A lone aspartate is the only charged residue in an otherwise hydrophobic and polar site on the target, a DUF732 domain-containing protein from an unclassified Mycoabscvirus. The sequence used here may be just one domain of that protein, and its partner was a 93-residue minibinder.

Target sequence: MAALASPAPAHADPVIDYTGKTAPTVCALLDSTPTFGGIAVVGQLIHNDGLTYEAAGRVIKLSIEAFCPRHVALWNRFVDSANSQTPDHTPAVPAPAPTRVA

Starting binder: NELSEEDAEIEQMVTYLNAMILWYLLRNKGGKKEAKKFMRKRKLIAKILKELLKNDPEFMEMAMKAMNDPKKTKEFHEELMKKVEEEEKKEKQ

The two are predicted to dock like this:
Amino acid sequence: MAALASPAPAHADPVIDYTGKTAPTVCALLDSTPTFGGIAVVGQLIHNDGLTYEAAGRVIKLSIEAFCPRHVALWNRFVDSANSQTPDHTPAVPAPAPTRVA
Amino acid sequence: NELSEEDAEIEQMVTYLNAMILWYLLRNKGGKKEAKKFMRKRKLIAKILKELLKNDPEFMEMAMKAMNDPKKTKEFHEELMKKVEEEEKKEKQ
């Protein structure tokens, strides 16, 4: 019985697969809004697809590095700002409306 | 500057809604052409969004629902572009 190796789970990082499908869109959004607020909005949109905020950051970083390196300086400044301060000075995305309560 | 807190909140909503629509268009089959049109008209779209969010409570409600439910993005985009096209016709006389 030749066992089918299970190589796929170790190499099927959902971030890498998601990035391959989404990076052109990430790049287009950052081209449109090349600001900390633009990064924050992209992160929220990725999160809305079901990824954690941490994974969203990885997607954005990989998208920039692999597909739109023109935004690397923006990304580095965003990361430096987040690492050195609380995010209340990072441009915020609009919060979704609260769940309706009767 | 003289921007009120309400105006700042509206500007943030406009930024989010524009990004949300562009996100939707670029991820749908055949949406790249619509995304290019959206980008070309982005200043007019932003102006119209701002006015609607400030002055039309039903539109504000629809926008907030679309921000919370990705399935509503298509309808929101279509309604917004209908209003944009109406405004463009007025400018052409």
């Amino acid at each position: 019985m030749a066992a089918l190796a299970s190589p796929a789970p170790a190499h099927a990082d959902p971030v890498i697969d998601y990035t391959g499908k989404t990076a052109p869109t990430v790049c287009a959004l950052l081209d449109s809004t090349p600001t900390f607020g633009g990064i924050a909005v992209v992160g929220q949109l990725i999160h809305n697809d079901g990824l954690t905020y941490e994974a969203a950051g990885r997607v954005i970083k990989l998208s920039i590095e692999a597909f739109c390196p023109r935004h690397v300086a923006l990304w580095n400044r965003f990361v430096d700002s987040a690492n050195s301060q609380t995010p209340d000075h990072t441009p915020a995305v609009p919060a979704p409306a609260p769940t309706r309560v009767a | 500057n003289e921007l009120s807190e309400e105006d700042a909140e509206i500007e943030q909503m406009v930024t989010y809604l524009n990004a949300m629509i562009l996100w939707y268009l670029l991820r749908n089959k055949g949406g790249k052409k619509e995304a290019k049109k959206f980008m070309r008209k982005r200043k007019l779209i932003a102006k119209i969004l701002k006015e609607l969010l400030k002055n039309d409570p039903e539109f504000m409600e629809m926008a907030m629902k679309a921000m919370n439910d990705p399935k509503k993005t298509k309808e929101f985009h279509e309604e917004l572009m209908k209003k944009v096209e109406e405004e463009e016709k007025k400018e052409k006389q």

All structures and binding outcomes here were computed, and none has been checked by experiment.

In the starting model, the binder met the largely helical site with its first helix. Binder W23 lay among target T22, T25, V26, L29, L45 and I46. Around it, binder M20, L22 and L26 rested against target L45, L29 and T25, respectively. At one end, binder Y16 covered target V41, Q44 and L45 and hydrogen-bonded to N48. At the other, binder R27 touched target T25 and formed a salt bridge with the aspartate, D49.

Each trial introduced mutations into the best binder so far, called the parent sequence.

## Trial 1: K65E

K65E was predicted to be tolerated, with no real gain, and the parent sequence stayed as it was. Position 65 lay on the binder's third helix, where neither lysine nor glutamate kept a steady contact with the target. That probably explains why even a charge reversal mattered so little.

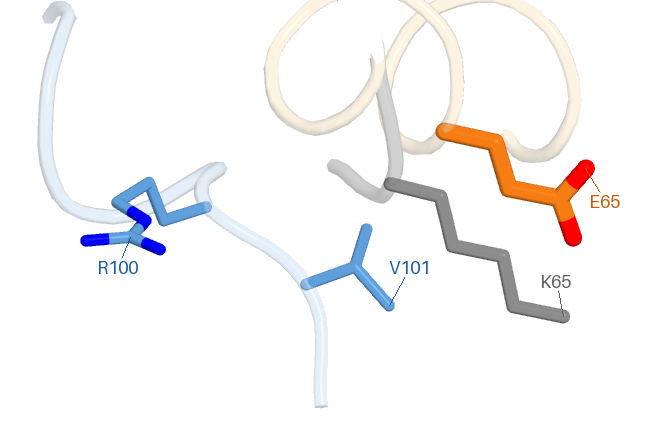
Binder K65E, with the old side chain in gray, the new one in orange, and target R100 and V101 in blue. The close-ups each come from a single predicted structure, whose polar contacts are dashed; the text follows the consensus of the predictions, so the two can differ.

## Trial 2: N18Y and E61R

With N18Y and E61R, the design was predicted to bind better, and both mutations entered the parent sequence. The asparagine on helix 1 had made no lasting contact, whereas the longer tyrosine lay against target S32 and T33 and hydrogen-bonded to S32. A ring carrying a hydroxyl suits such small polar residues. Position 61, on helix 3, stayed out of contact, so N18Y was the likelier contributor, although it was not tested alone.

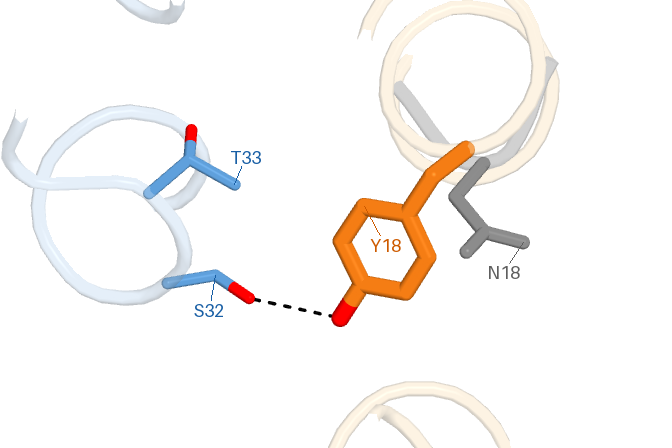
Binder N18Y with target S32 and T33.

## Trial 3: Q12N and R42K

The modelled interface improved greatly with Q12N and R42K, and both were carried forward. On helix 2, the arginine had only grazed target S32, while the lysine donated a hydrogen bond to its backbone. Neither amide at binder position 12 engaged the target steadily. The new bond may have helped, but the two mutations were not separated, and the contacts hardly account for so large a gain.

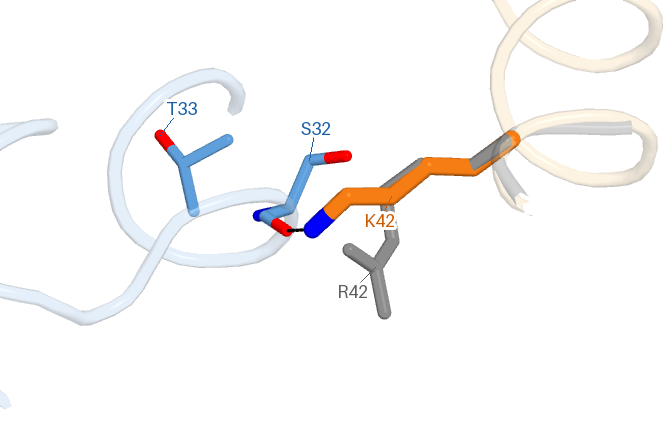
Binder R42K beside target S32 and T33.

## Trial 4: W23L

W23L was predicted to be severely damaging and was dropped. The tryptophan had spanned target T22, T25, V26 and L29 on one side and L45 and I46 on the other. With leucine, the binder could not be placed reliably, so there were no new contacts to interpret. Leucine is hydrophobic too, but it was presumably too small to bridge the surface that the indole ring had covered.

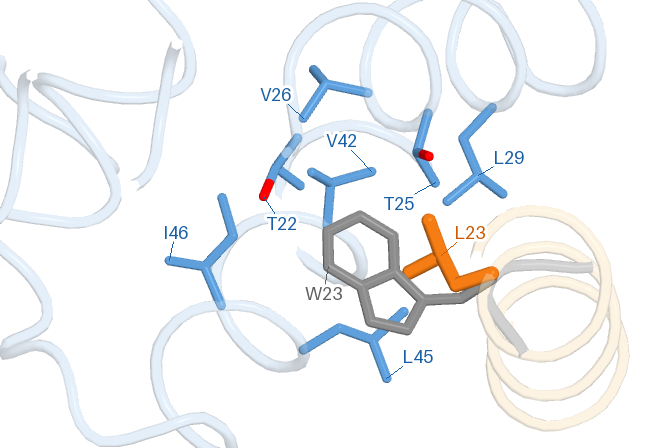
Binder W23L, laid onto the parent's pose, with target T22, T25, V26, L29, L45 and I46.

## Trial 5: A19L

A19L was predicted to be advantageous and joined the parent sequence. The alanine on helix 1 had reached only target V41, while leucine also met L29 and T33. Binder Y18 lost its contact with target T33, and binder W23 its contact with V26, yet the balance was favorable. As the only mutation, A19L earned the credit, probably by filling a mostly nonpolar space that a methyl group had left open.

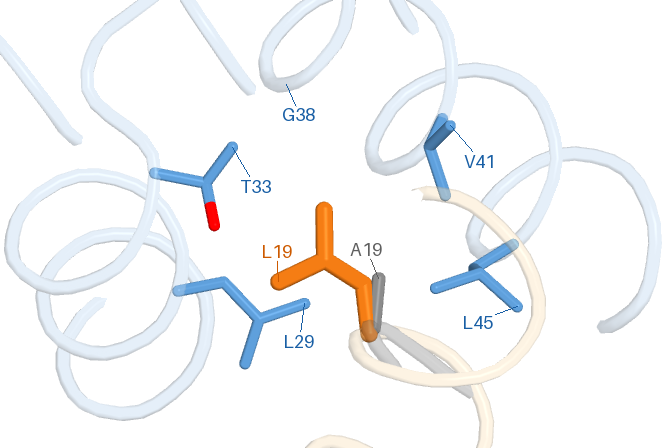
Binder A19L among target L29, T33, G38, V41 and L45.

## Trial 6: L22N and K42R

The variant carrying L22N and K42R was predicted to bind worse and was set aside. Binder L22 had sat against target L29, which the asparagine merely brushed. The restored arginine at position 42 kept the hydrogen bond to the backbone of target S32, so that bond was not unique to lysine. Losing the contact between two leucines is a plausible cause, though a cost from the arginine cannot be excluded.

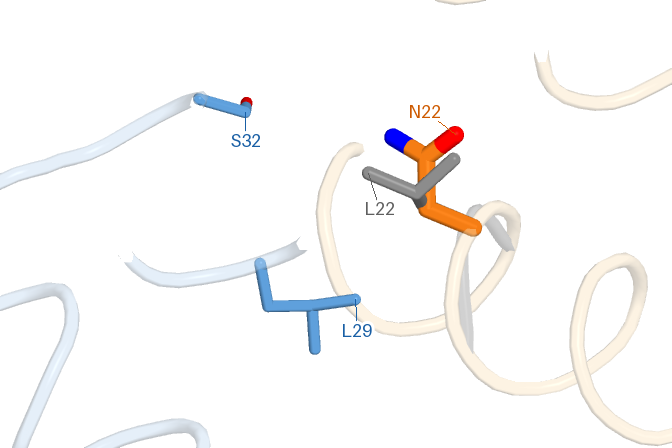
Binder L22N with target L29 and S32.

## Trial 7: Y16I and M20V

The modelled interface deteriorated sharply with Y16I and M20V, and neither was kept. Binder Y16 had covered target V41 and Q44 and hydrogen-bonded to N48. Isoleucine retained only V41 from that group and touched V101, near the end of the target chain. At binder position 20, valine scarcely reached target L45, where methionine had rested. Both replacements are short and branch close to the backbone, so lost reach may have mattered at either position.

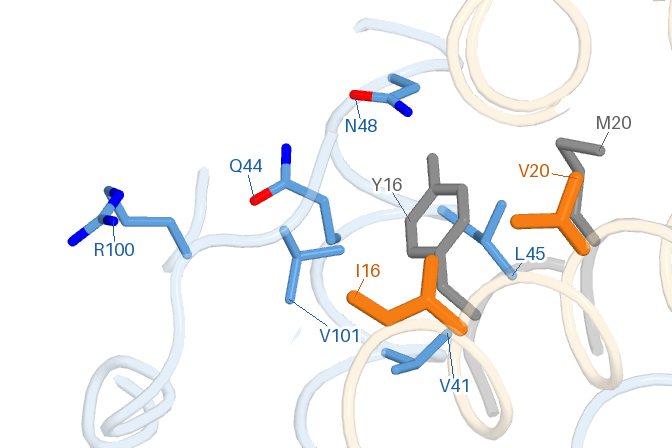
Binder Y16I and M20V with target V41, Q44, L45, N48 and V101.

## Trial 8: L22E and L26F

Together, L22E and L26F were predicted to be damaging, leaving the parent sequence unchanged. Glutamate stayed against target L29 and hydrogen-bonded to S32, while binder Y18 lost its own bond to that serine. Phenylalanine extended the reach of position 26 from target T25 to A28 and L29, and binder W23 regained V26. More contact thus did not mean a better design. Placing a charge against a leucine may have cost more, in water stripped from the carboxylate, than the additions repaid.

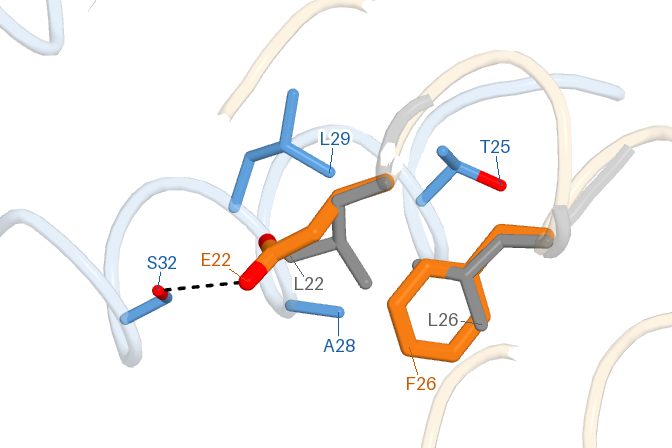
Binder L22E and L26F with target T25, A28, L29 and S32.

## Trial 9: Y16D

With Y16D alone, the design was predicted to bind far worse and was discarded. The aspartate only skimmed target V41 and V93, the tyrosine's contacts with Q44 and N48 vanished, and the binder shifted on the target. A short, charged side chain was apparently a poor substitute for a broad ring over the nonpolar V41.

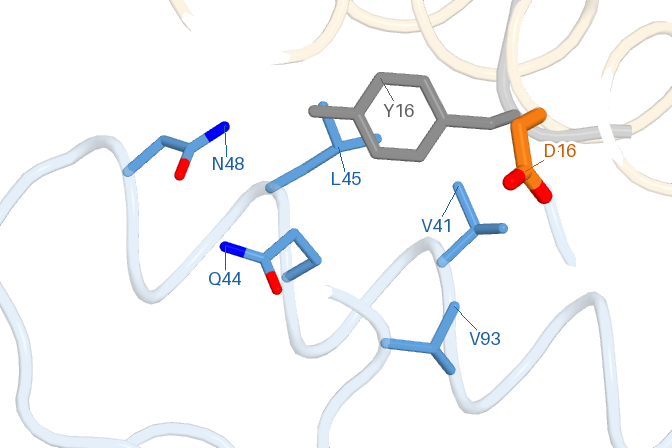
Binder Y16D with target V41, Q44, L45, N48 and V93.

## Trial 10: L26W

L26W left the modelled interface about as good as before and was not adopted. Tryptophan kept the leucine's contact with target T25 and added A28, while binder K42 gained a hydrogen bond to target T33. Position 26 seemed to have room for a large ring without profiting from it, as often happens at the rim of an interface.

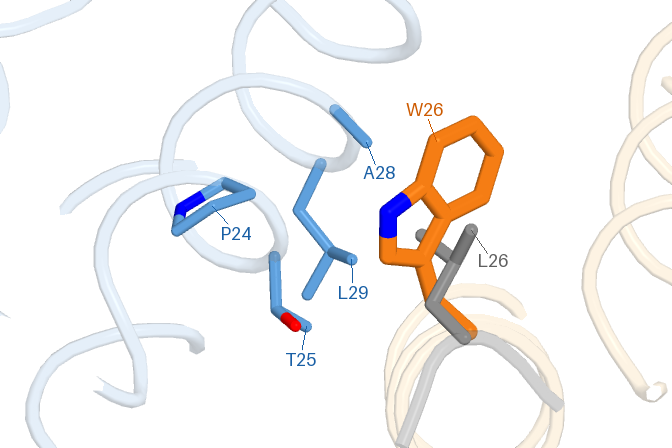
Binder L26W beside target P24, T25, A28 and L29.

## Trial 11: R27Y and K42E

R27Y with K42E was predicted to be highly damaging, and the parent sequence stood. Binder R27 had touched target T25 and paired with D49, while binder K42 had bonded to the backbone of S32. The variant had no trustworthy placement on the target. Tyrosine cannot replace a salt bridge, and glutamate cannot donate a hydrogen bond to a backbone carbonyl, so either mutation or both could have been responsible.

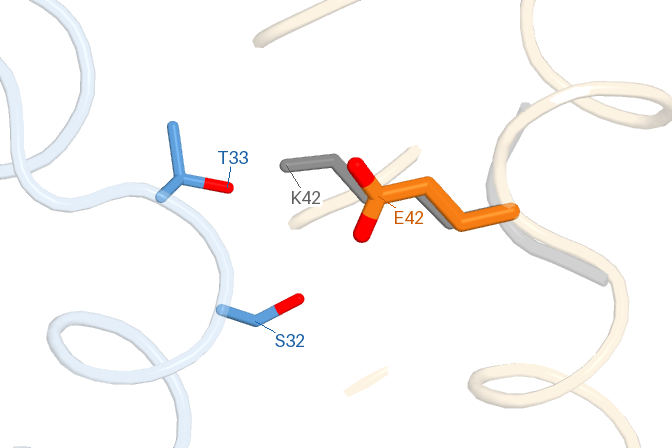
Binder K42E, laid onto the parent's pose, with target S32 and T33.

## Trial 12: Y18I and W23F

Y18I and W23F gave a design predicted to bind worse, so neither was retained. Isoleucine lost the tyrosine's hold on target S32. Phenylalanine still met target T25, L29 and L45 but missed T22 and I46, although binder Y16 picked up L45. The setback was milder than with W23L on an earlier parent, suggesting that a smaller aromatic ring could do part of the tryptophan's job. How the cost divided between the mutations remained unknown.

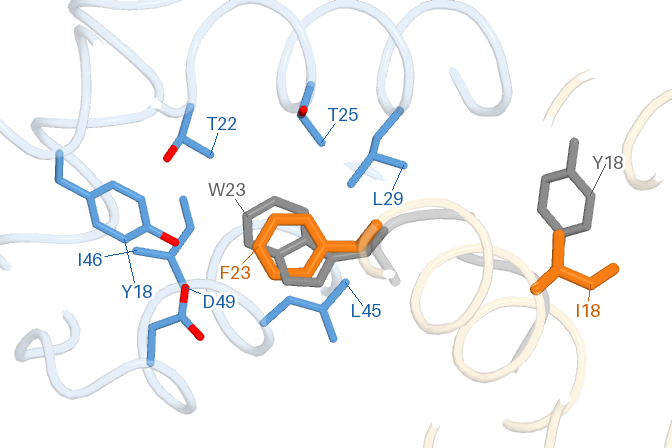
Binder W23F and Y18I, with the target's T22, T25, L29, L45 and I46.

## Trial 13: Y16F and Y18I

The modelled interface deteriorated with Y16F and Y18I, and the pair was dropped. Phenylalanine preserved the contacts with target V41 and Q44 but had no hydroxyl to offer N48. Isoleucine again made no steady contact, and a new hydrogen bond from binder K42 to target S32 did not make up the difference. Both trials containing Y18I fared worse, which was consistent with a useful tyrosine at position 18, though neither isolated it.

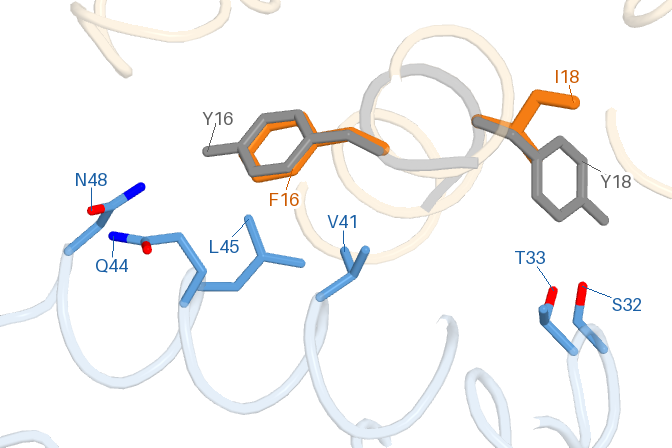
Binder Y16F and Y18I with target S32, T33, V41, Q44, L45 and N48.

## Trial 14: N12Q and L19Y

The N12Q and L19Y variant was predicted to bind far worse and was rejected. Binder L19 had nestled among target L29, T33 and V41, whereas N12 had had no steady partner. No dependable model of the new complex emerged. Tyrosine may have been too bulky for the leucine's space, but N12Q also reversed a mutation from trial 3 and could have contributed.

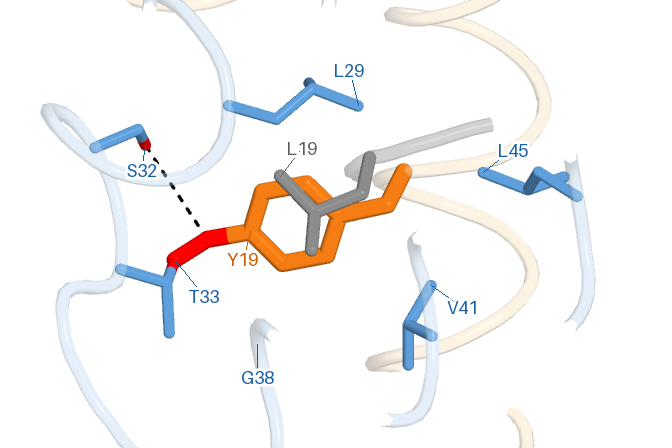
Binder L19Y with target L29, S32, T33, G38, V41 and L45.

## Trial 15: Y18H and L19F

Y18H and L19F were predicted to be strongly damaging and were not carried forward. Histidine made only glancing contact with target S32 and lost the hydrogen bond, while binder K42 settled against that serine. Phenylalanine kept the leucine's partners and also reached target G38 and V42. Those added contacts may have reflected crowding by a rigid ring, although the weakened contact at position 18 offered another explanation.

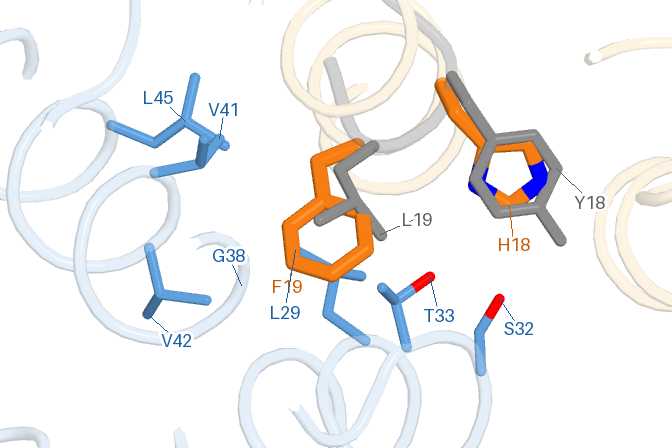
Binder L19F and Y18H with target L29, S32, T33, G38, V41 and V42.

## Trial 16: T73V

T73V was predicted to be tolerated, and the parent sequence was kept. Neither threonine nor the similarly shaped valine held any contact with the target from helix 4, so exchanging a hydroxyl for a methyl group presumably had little bearing on the interface.

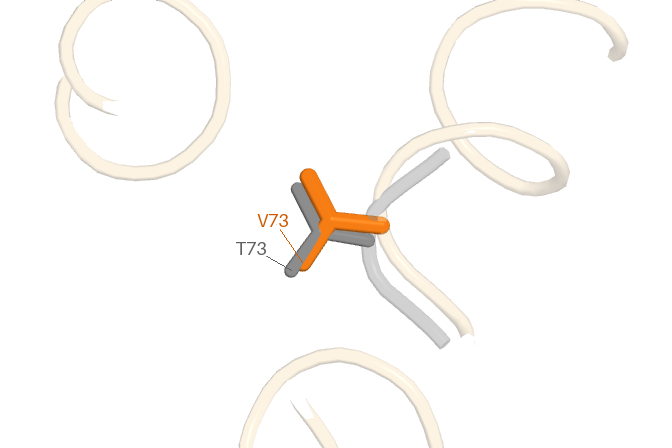
Binder T73V, with no target residue near enough to be drawn.

## Trial 17: N12M

With N12M, the design was predicted to bind about as well as before, and the asparagine stayed. Methionine just brushed target V41, where asparagine had made no steady contact. So light a touch probably buried too little surface to matter. The result also showed that the predictions did not depend on asparagine specifically at this position.

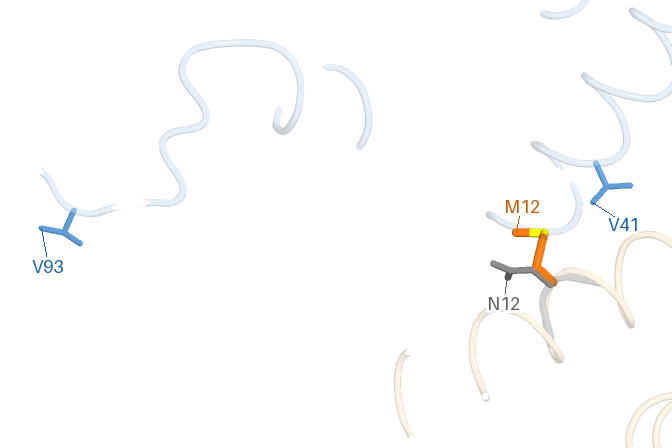
Binder N12M with target V41 and V93.

## Trial 18: L19H and K42N

L19H and K42N made the modelled interface deteriorate greatly, and both were discarded. Histidine kept the contacts with target L29, T33 and V41 and even hydrogen-bonded to T33. Asparagine, shorter than lysine, lost the bond to the backbone of target S32. A polar ring between hydrophobic side chains, the missing link from helix 2, or both may have outweighed the new bond.

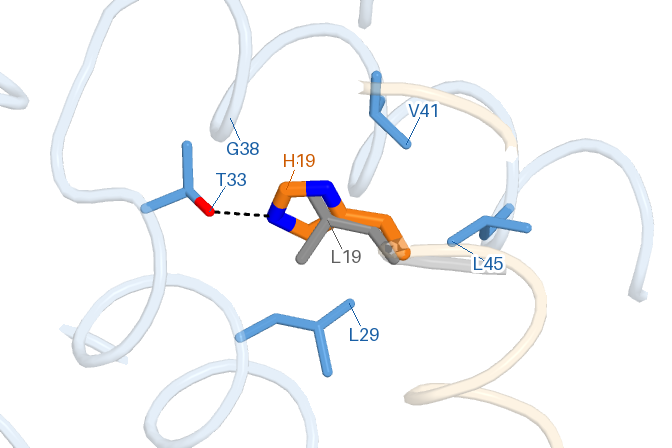
Binder L19H among target L29, T33, G38, V41 and L45.

## Trial 19: L26F and R27N

The combination of L26F and R27N was predicted to be tolerated but did not displace the parent sequence. Asparagine gave up the contact with target T25 and the salt bridge to D49, while phenylalanine added target A28 and L29 to its contact with T25. Binder W23 traded target T22 for V26, binder M39 met S32, and binder K42 bonded to T33. Either the salt bridge was worth little or these gains offset its loss. In hindsight, this made K42E more suspect in trial 11, without clearing R27Y.

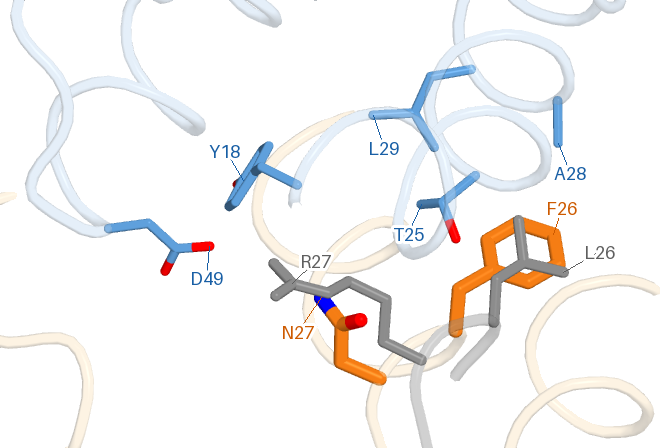
Binder L26F and R27N with target T25, A28, L29 and D49.

## The final design

The best design overall was the one from trial 5, carrying Q12N, N18Y, A19L, R42K and E61R. It was predicted to bind far better than the starting binder, and its interface was modelled with confidence.

Final binder: NELSEEDAEIENMVTYLYLMILWYLLRNKGGKKEAKKFMRKKKLIAKILKELLKNDPEFMRMAMKAMNDPKKTKEFHEELMKKVEEEEKKEKQ

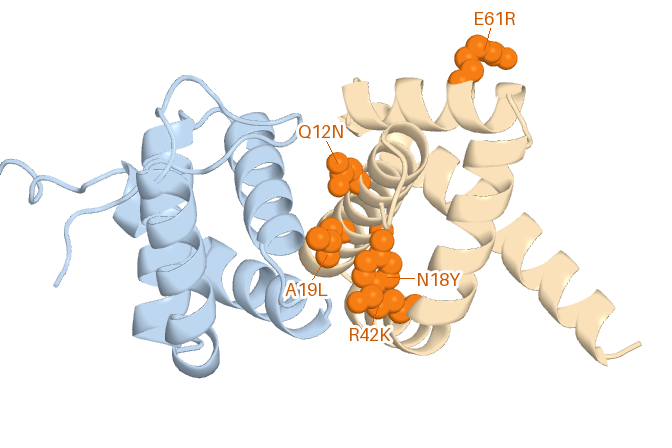
The final complex, with the target in pale blue, the binder in pale orange, and side chains that differ from the start as orange spheres.

## What this target wants

The predictions favored a binder helix with a hydrophobic center and hydrogen bonds at its margins. Tryptophan at binder position 23 spanned target T22, T25, L29, L45 and I46. Leucine at 19 fitted among target L29, T33 and V41, outperforming alanine, while every variant with a ring there fared far worse. Tyrosine at 16 supplied both a ring for target V41 and Q44 and a hydroxyl for N48.

On the weaker evidence of paired mutations, the predictions also favored methionine at binder position 20 against target L45, leucine at 22 against L29, and tyrosine at 18 and lysine at 42 as hydrogen-bond partners for S32. Binder position 26 accepted larger hydrophobic side chains without clear benefit, and the salt bridge to target D49 was dispensable, at least alongside L26F.

The changes to avoid, as modelled, were smaller side chains at binder positions 16 and 23 and, less certainly, rings at 19, shorter residues at 18 and 20, polar or charged ones at 22, and short or acidic ones at 42.